Q: The target is dihydrolipoamide dehydrogenase from Flavobacteriaceae, possibly one domain of it: MKNILLFLALSTTVLFTSCEGDPGPPGLDGSALLGQVFETTVNFQYNSDTNNFSSSYIAFPFTVYESDVVLMYRYEGQADIGGGQTADVWSPLPQNIFYNNGDILQYIFTNTFVDVQMLIEGNFDLSTLNDPTVTNNQIFRVAVVPAEFAKTNPSMKQVLEMMQVDSSQIEKIEL

The starting minibinder is: KKKIRRKRNYQFNFSFLKRGPDGELYKVTLVIPFVKYVDEDDDPDELKKFTKEFFDEMKELQKKFNELFQ

Computed backbone of the complex, before any changes:
């Protein structure tokens, strides 16, 4: 674990210098990644053996290559953007929830090139987590993109723009 | 069959307030991705221990940064 702290210190300098919604994704001009995004709603189940929550395994509804990168976003509702308008909020995974007592939850995902699984992990006994706003009806979008595009740390909007897909066109997978 | 390793995508995040030279408070958030590869043979007890240690180290780092960047 001491090596994790040293690695974190070195990595933070790099993260601070790479801020900023610079224009458009690199290198994929004239190509579209049609159908490489899906949306699903998860009701998480507690696992006592591992002290975490998990979704089922979810197979990709499209072909994925081992060199592809999986990106995932969690819906957090709508935010006011002025002028009487709202916008959907999508937060990239991994996503932390910090409690005042030092308890930490993290939404993460695991993947292979054939499926994904969402997890909730933390530093406390998660069987004591009794909050359906965390575990129930959680909406995720899963995108599979080339590694060079993933390096840009794209927002959900940037992913859809790169794929030339309207949010209404996103395939929804029922679990 | 080829053994397929699952990629777990964790993140270290911590935040602190720092007063700038203009007297305003700024929230600084440090985001560090961390990837762990796991497979079906991994001991669930070792995974549970790893998870607790990982987030406890994040908590300790957050506390240390709060002390350094009042």
């Amino acid at each position: 674990m001491k090596n994790i702290l040293l690695f974190l210190a070195l990595s933070t300098t790099v993260l601070f210098t790479s801020c900023e919604g610079d224009p458009g994704p690199p290198g994929l001009d004239g190509s579209a990644l049609l159908g490489q995004v899906f949306e699903t709603t998860v009701n998480f189940q507690y696992n006592s053996d591992t002290n975490n929550f998990s979704s089922s395994y979810i197979a990709f509804p499209f072909t994925v290559y081992e060199s592809d990168v999986v990106l995932m976003y969690r819906y957090e509702g709508q935010a006011d953007i002025g002028g009487g308008q709202t916008a959907d909020v999508w937060s990239p995974l991994p996503q932390n929830i910090f409690y005042n007592n030092g308890d930490i939850l993290q939404y993460i995902f695991t993947n292979t090139f054939v499926d994904v699984q969402m997890l909730i992990e933390g530093n406390f006994d998660l069987s004591t987590l009794n909050d359906p706003t965390v575990t129930n009806n959680q909406i995720f979008r899963v995108a599979v993109v080339p590694a060079e595009f993933a390096k840009t740390n794209p927002s959900m909007k940037q992913v859809l723009e790169m794929m030339q897909v309207d949010s209404s066109q996103i395939e929804k997978i029922e679990l | 069959k080829k053994k397929i390793r699952r990629k777990r995508n964790y993140q270290f995040n911590f935040s602190f307030l720092k007063r700038g030279p203009d007297g305003e408070l700024y929230k600084v958030t440090l985001v560090i991705p961390f990837v762990k590869y796991v497979d079906e043979d991994d001991d669930p007890d070792e995974l549970k221990k790893f998870t607790k240690e990982f987030f406890d180290e994040m908590k300790e780092l957050q506390k240390k940064f709060n002390e350094l960047f009042q």

A: All structures and outcomes here are computed predictions, not laboratory measurements.

Q: The first candidate swaps N to S at position 13, in the binder's first strand, where asparagine only grazes the target's N96 and F98. What happens?

A: The swap is expected to enhance affinity greatly and is carried forward. Serine hydrogen-bonds to the target's N96, though the binder's R8 loses contact with the target's I108. A shorter polar side chain may fit this spot more easily.

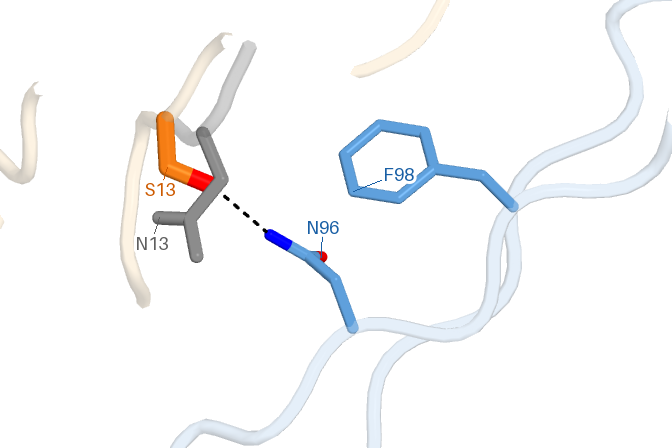
N to S at position 13 is shown beside the target's N96 and F98, with the old side chain gray, the new one orange and target residues blue. Only one of the repeated predictions is pictured each time, with dashes for its possible hydrogen bonds; the text goes by what most predictions agree on, which may be fewer bonds.

Q: Next come R to N at position 6, L to F at 61 and F to H at 65. The first-strand arginine lies against the target's Y57 and T110 through T112, hydrogen-bonding to T110 and forming a salt bridge with D115. The other two, in the helix, have no consistent target contact.

A: Together they are expected to reduce affinity sharply, and no reliable binding arrangement emerges. Asparagine lacks arginine's reach and charge, a plausible cause, but the helix swaps could also contribute.

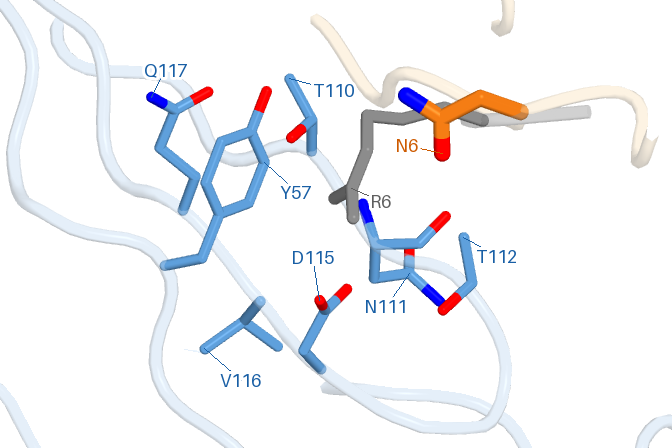
R to N at position 6 is overlaid on the earlier design's pose, near the target's Y57, T110, N111, T112 and D115.

Q: What about N to D at position 9? This first-strand asparagine rests against the target's F109, bonds to its backbone through both main chain and side chain, and hydrogen-bonds to the target's N111.

A: This one is expected to reduce affinity greatly. Aspartate only skims the target's P94, Q106, I108 and F109, and the hydrogen bonds disappear, although the binder's R8 regains the target's I108. Asparagine's amide can donate hydrogen bonds and aspartate's carboxylate cannot, which probably loosens the pairing of the strands.

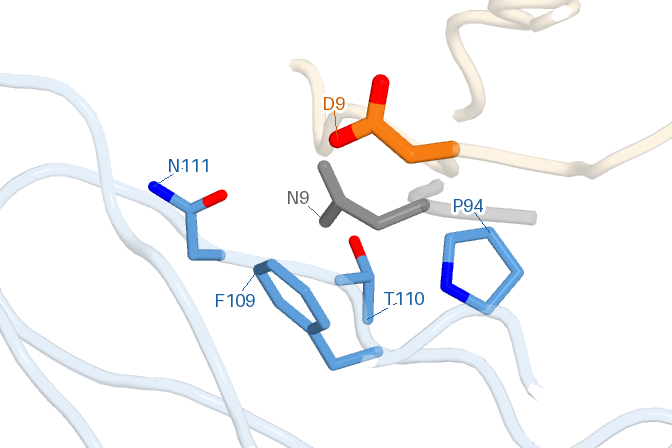
N to D at position 9 appears with the target's P94, F109, T110 and N111.

Q: Another candidate combines R to I at position 5, N to L at 9 and K to E at 48. The binder's R5, in a loop, brushes the target's N111 and T112, and position 9 makes the bonds just described. Its helical K48 bonds to the backbone of the target's D49 and touches T50 and N51.

A: The combination is expected to reduce affinity substantially, leaving the binder's placement uncertain. Leucine has no amide, and glutamate would put negative charge near the target's D49. Either could hurt, but the swaps cannot be separated here.

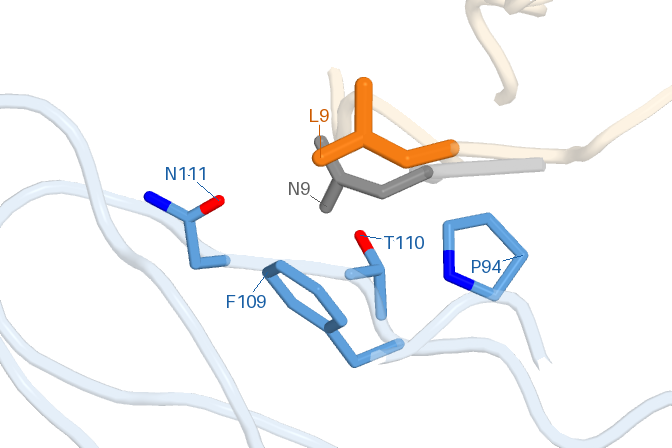
N to L at position 9 is drawn near the target's P94, F109, T110 and N111.

Q: And K to L at position 59, where the helix meets the target's G102?

A: Predicted affinity stays about the same, so lysine remains. The binder sits somewhat differently, but leucine touches the same glycine, suggesting that this contact needs no charge.

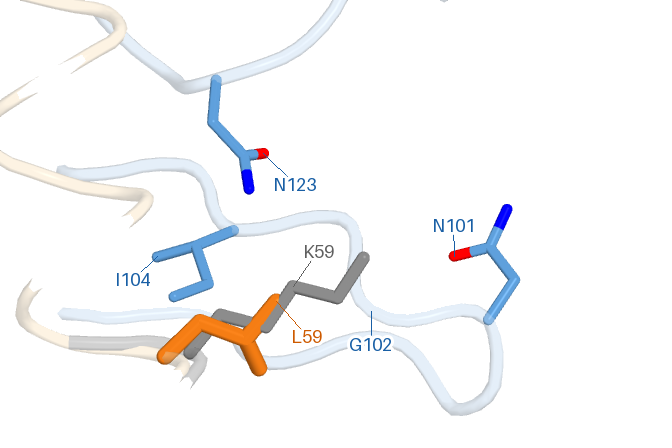
K to L at position 59 is shown with the target's N101, G102, I104 and N123.

Q: How does F to L at position 34 fare? This second-strand residue has no lasting contact with the target.

A: It is expected to leave affinity essentially unchanged and is not kept. Leucine also stays clear of the target, while the binder's K48 gains contact with the target's D49. Either hydrophobic residue seems acceptable here.

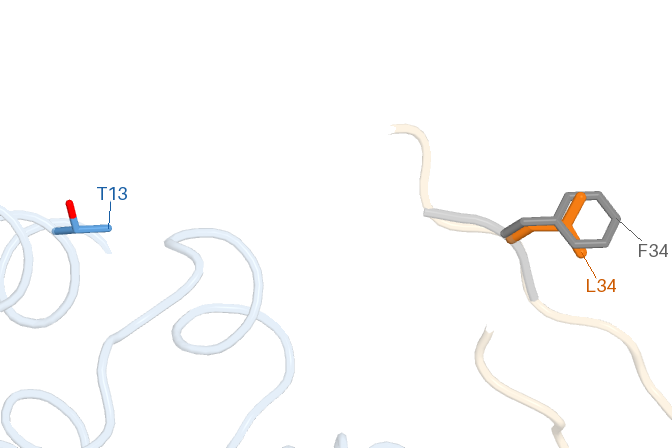
F to L at position 34 appears with the target's T13.

Q: Now take F to A at position 34, D to E at 56 and M to I at 58. In the helix, the aspartate hydrogen-bonds to the target's N123 and the methionine leans against its I104.

A: These swaps are expected to reduce affinity markedly, with no dependable model of the complex. Alanine might leave a cavity in the binder, and the helix swaps might disturb the fit, but none is isolated.

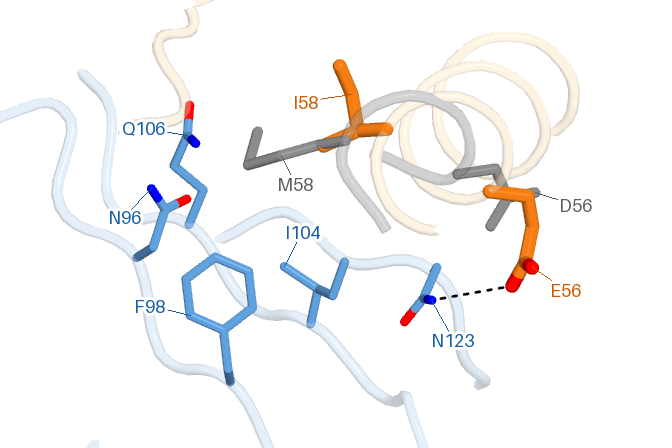
M to I at position 58 and D to E at 56 are drawn with the target's N96, F98, I104, Q106 and N123.

Q: What of T to K at position 51? This helical threonine touches the target's E121 and hydrogen-bonds to it.

A: Despite the acidic neighbor, lysine is expected to reduce affinity greatly, and the binder has no clear placement. It may fail to reproduce threonine's hydrogen bond. Opposite charges alone do not guarantee a fit.

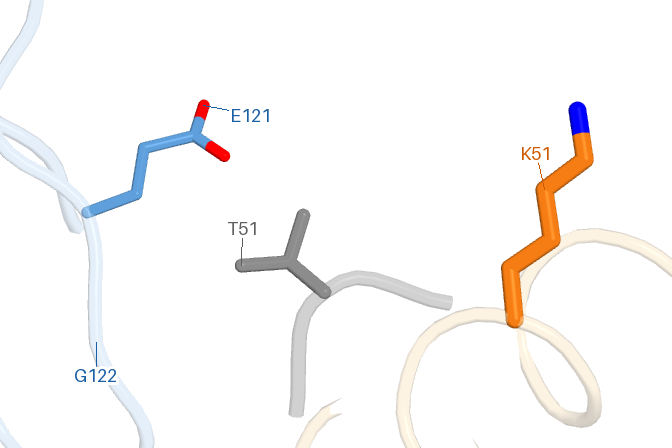
T to K at position 51 is overlaid on the earlier design's pose, beside the target's E121 and G122.

Q: Consider three first-strand swaps: K to N at position 7, N to D at 9 and F to G at 12. The lysine pairs backbone to backbone with the target's N111, the asparagine bonds to its F109 and N111, and the phenylalanine has no regular contact at this stage.

A: The set is expected to reduce affinity severely, and no trustworthy arrangement is found. Aspartate at 9 is already unfavorable alone, and flexible glycine could further unsettle the strand.

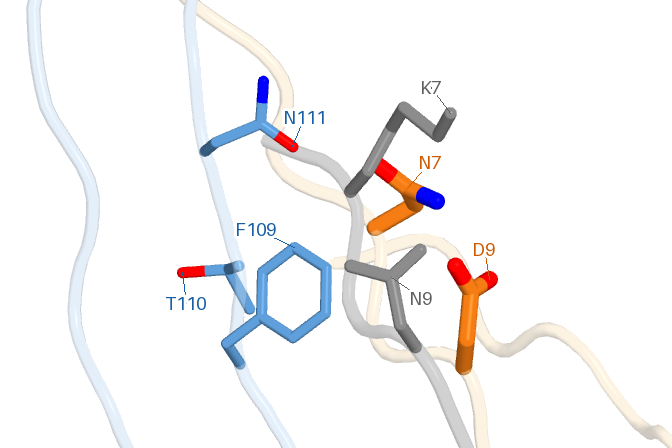
N to D at position 9 and K to N at 7 appear with the target's F109, T110 and N111.

Q: What about K to L at position 36, a second-strand residue without a persistent target contact?

A: That swap is expected to reduce affinity greatly, and the complex cannot be modelled with confidence. The contacts do not explain why.

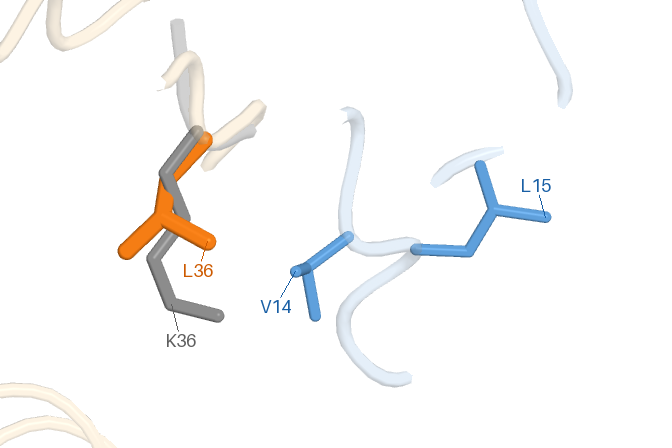
K to L at position 36 is shown with the target's V14 and L15.

Q: Suppose the swap is M to E at position 58, against the target's I104.

A: Glutamate is expected to reduce affinity. The binder repositions, and the new side chain hydrogen-bonds to the target's N96 while touching F98 and I104. Placing a charge against those hydrophobic residues probably costs more than the bond returns.

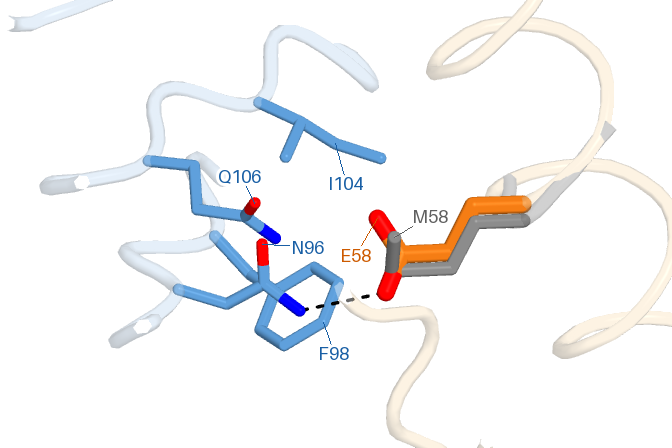
M to E at position 58 is drawn with the target's N96, F98, I104 and Q106.

Q: And F to V at position 65, the helix residue with no consistent target contact?

A: Valine is expected to enhance affinity, making this the best design so far. It has no stable target contact either, so any benefit is presumably indirect, perhaps through the binder's own packing.

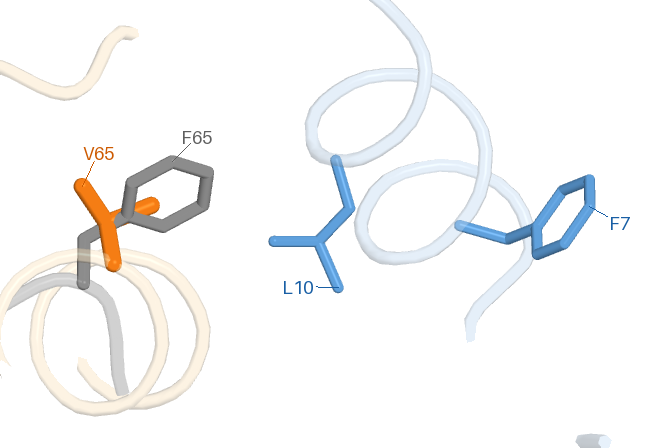
F to V at position 65 appears with the target's F7 and L10.

Q: What happens with S to N at position 13, where serine bonds to the target's N96?

A: The reversal is expected to reduce affinity, so serine stays. Asparagine also bonds to the target's N96 this time, while the binder's I4 loses contact with the target's F113. Serine's advantage may therefore lie in its size rather than in the bond alone.

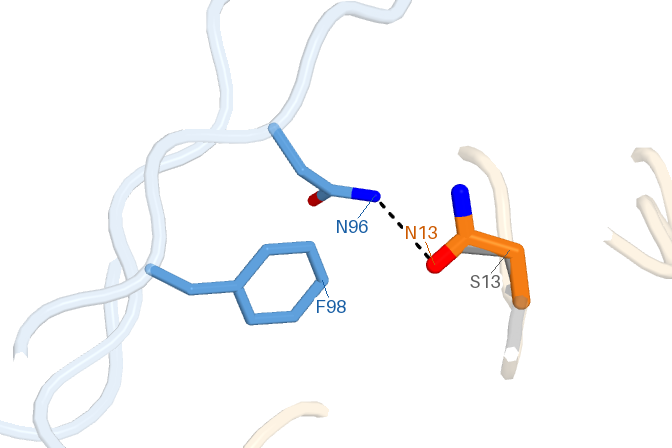
S to N at position 13 is shown beside the target's N96 and F98.

Q: How about N to L at position 9 by itself, replacing the amide that bonds to the target's F109 and N111?

A: It is expected to reduce affinity. Leucine merely brushes the target's P94, I108 and F109. The binder's K7 loses its backbone bond to the target's N111, and its I4 leaves the target's T112 and F113, though its R8 gains the target's I108. As with aspartate, losing the amide seems to loosen the strand.

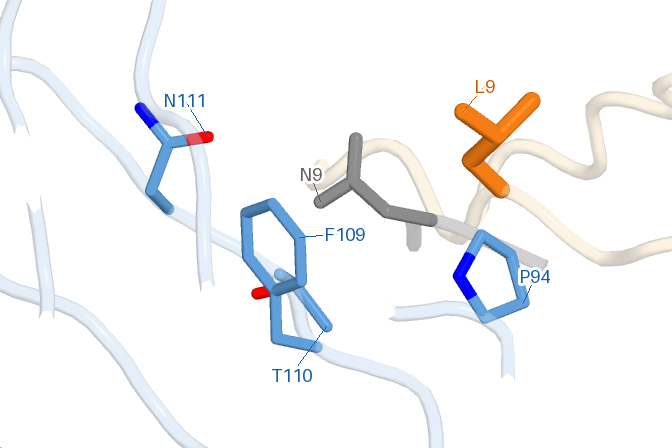
N to L at position 9 appears among the target's P94, F109, T110 and N111.

Q: Next are I to F at position 4, K to R at 18 and E to D at 57. The loop isoleucine touches the target's T112 and F113, while the first-strand lysine and helical glutamate make no lasting contact.

A: Little change in affinity is expected, and the swaps are not kept. Phenylalanine additionally reaches the target's V114, and the other two remain out of contact. More contact does not necessarily improve a design.

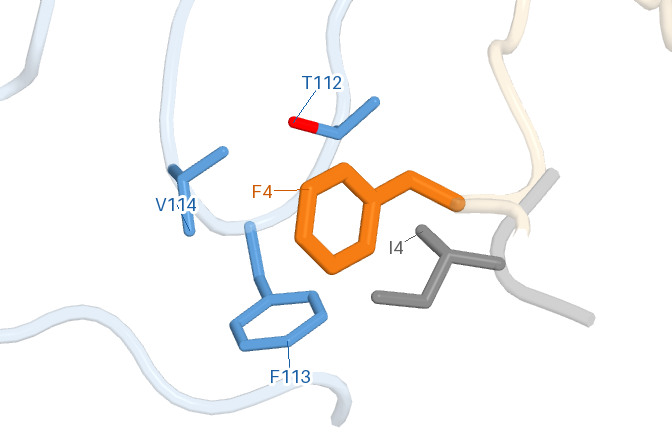
I to F at position 4 is drawn with the target's T112, F113 and V114.

Q: What about R to K at position 5, T to R at 51 and E to D at 57? The arginine grazes the target's N111 and T112, the threonine bonds to its E121, and the glutamate has no regular partner.

A: This candidate is expected to enhance affinity and is carried forward. The binder settles differently, with R51 forming a salt bridge to the target's E121 and bonding to the backbone of its T50 and N51. Lysine at 5 keeps the same light contacts. The binder's D57 meets the target's I4 and its M58 reaches the target's N96, while its R8 leaves the target's L119 and its K48 leaves the target's T50 and N51. Arginine's broad guanidinium group may bridge partners that lysine at 51 cannot, but no single swap can take the credit.

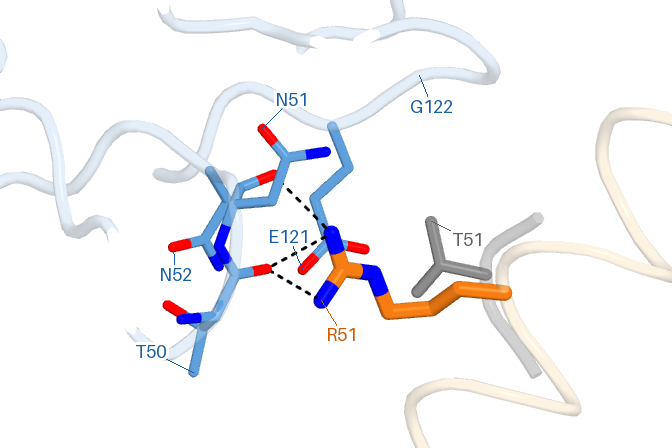
T to R at position 51 is shown with the target's T50, N51, N52, E121 and G122.

Q: Which design is best overall?

A: That last candidate, which is expected to enhance affinity greatly over the start and has a confidently predicted interface. It carries K5, S13, R51, D57 and V65: KKKIKRKRNYQFSFSFLKRGPDGELYKVTLVIPFVKYVDEDDDPDELKKFRKEFFDDMKELQKKVNELFQ

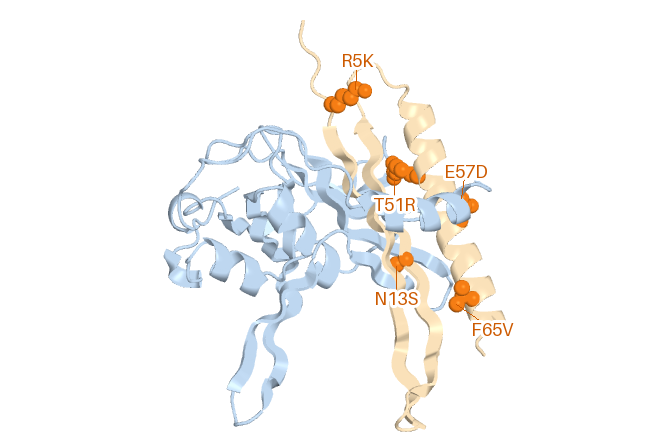
The final complex shows the target in pale blue and the binder in pale orange, with side chains that differ from the start as orange spheres.

Q: What does this target want from a binder?

A: The predictions favor a strand that pairs with the target around F109 and N111, with asparagine at binder position 9 and small, polar serine at 13. In the modelled interface, the binder's R6 pairs with the target's D115, and its R8, Y10 and R51 gather around the target's E121. Hydrophobic side chains at binder positions 55 and 58 cover the target's I104, while those at 12 and 32 meet its L8. Away from the interface, valine is favored over phenylalanine at 65.

The predictions argue against aspartate or leucine at 9, asparagine at 13, leucine at 36, lysine at 51 and glutamate at 58. They favor side chains whose shape and hydrogen bonding suit the site, since opposite charge or extra contact is not enough.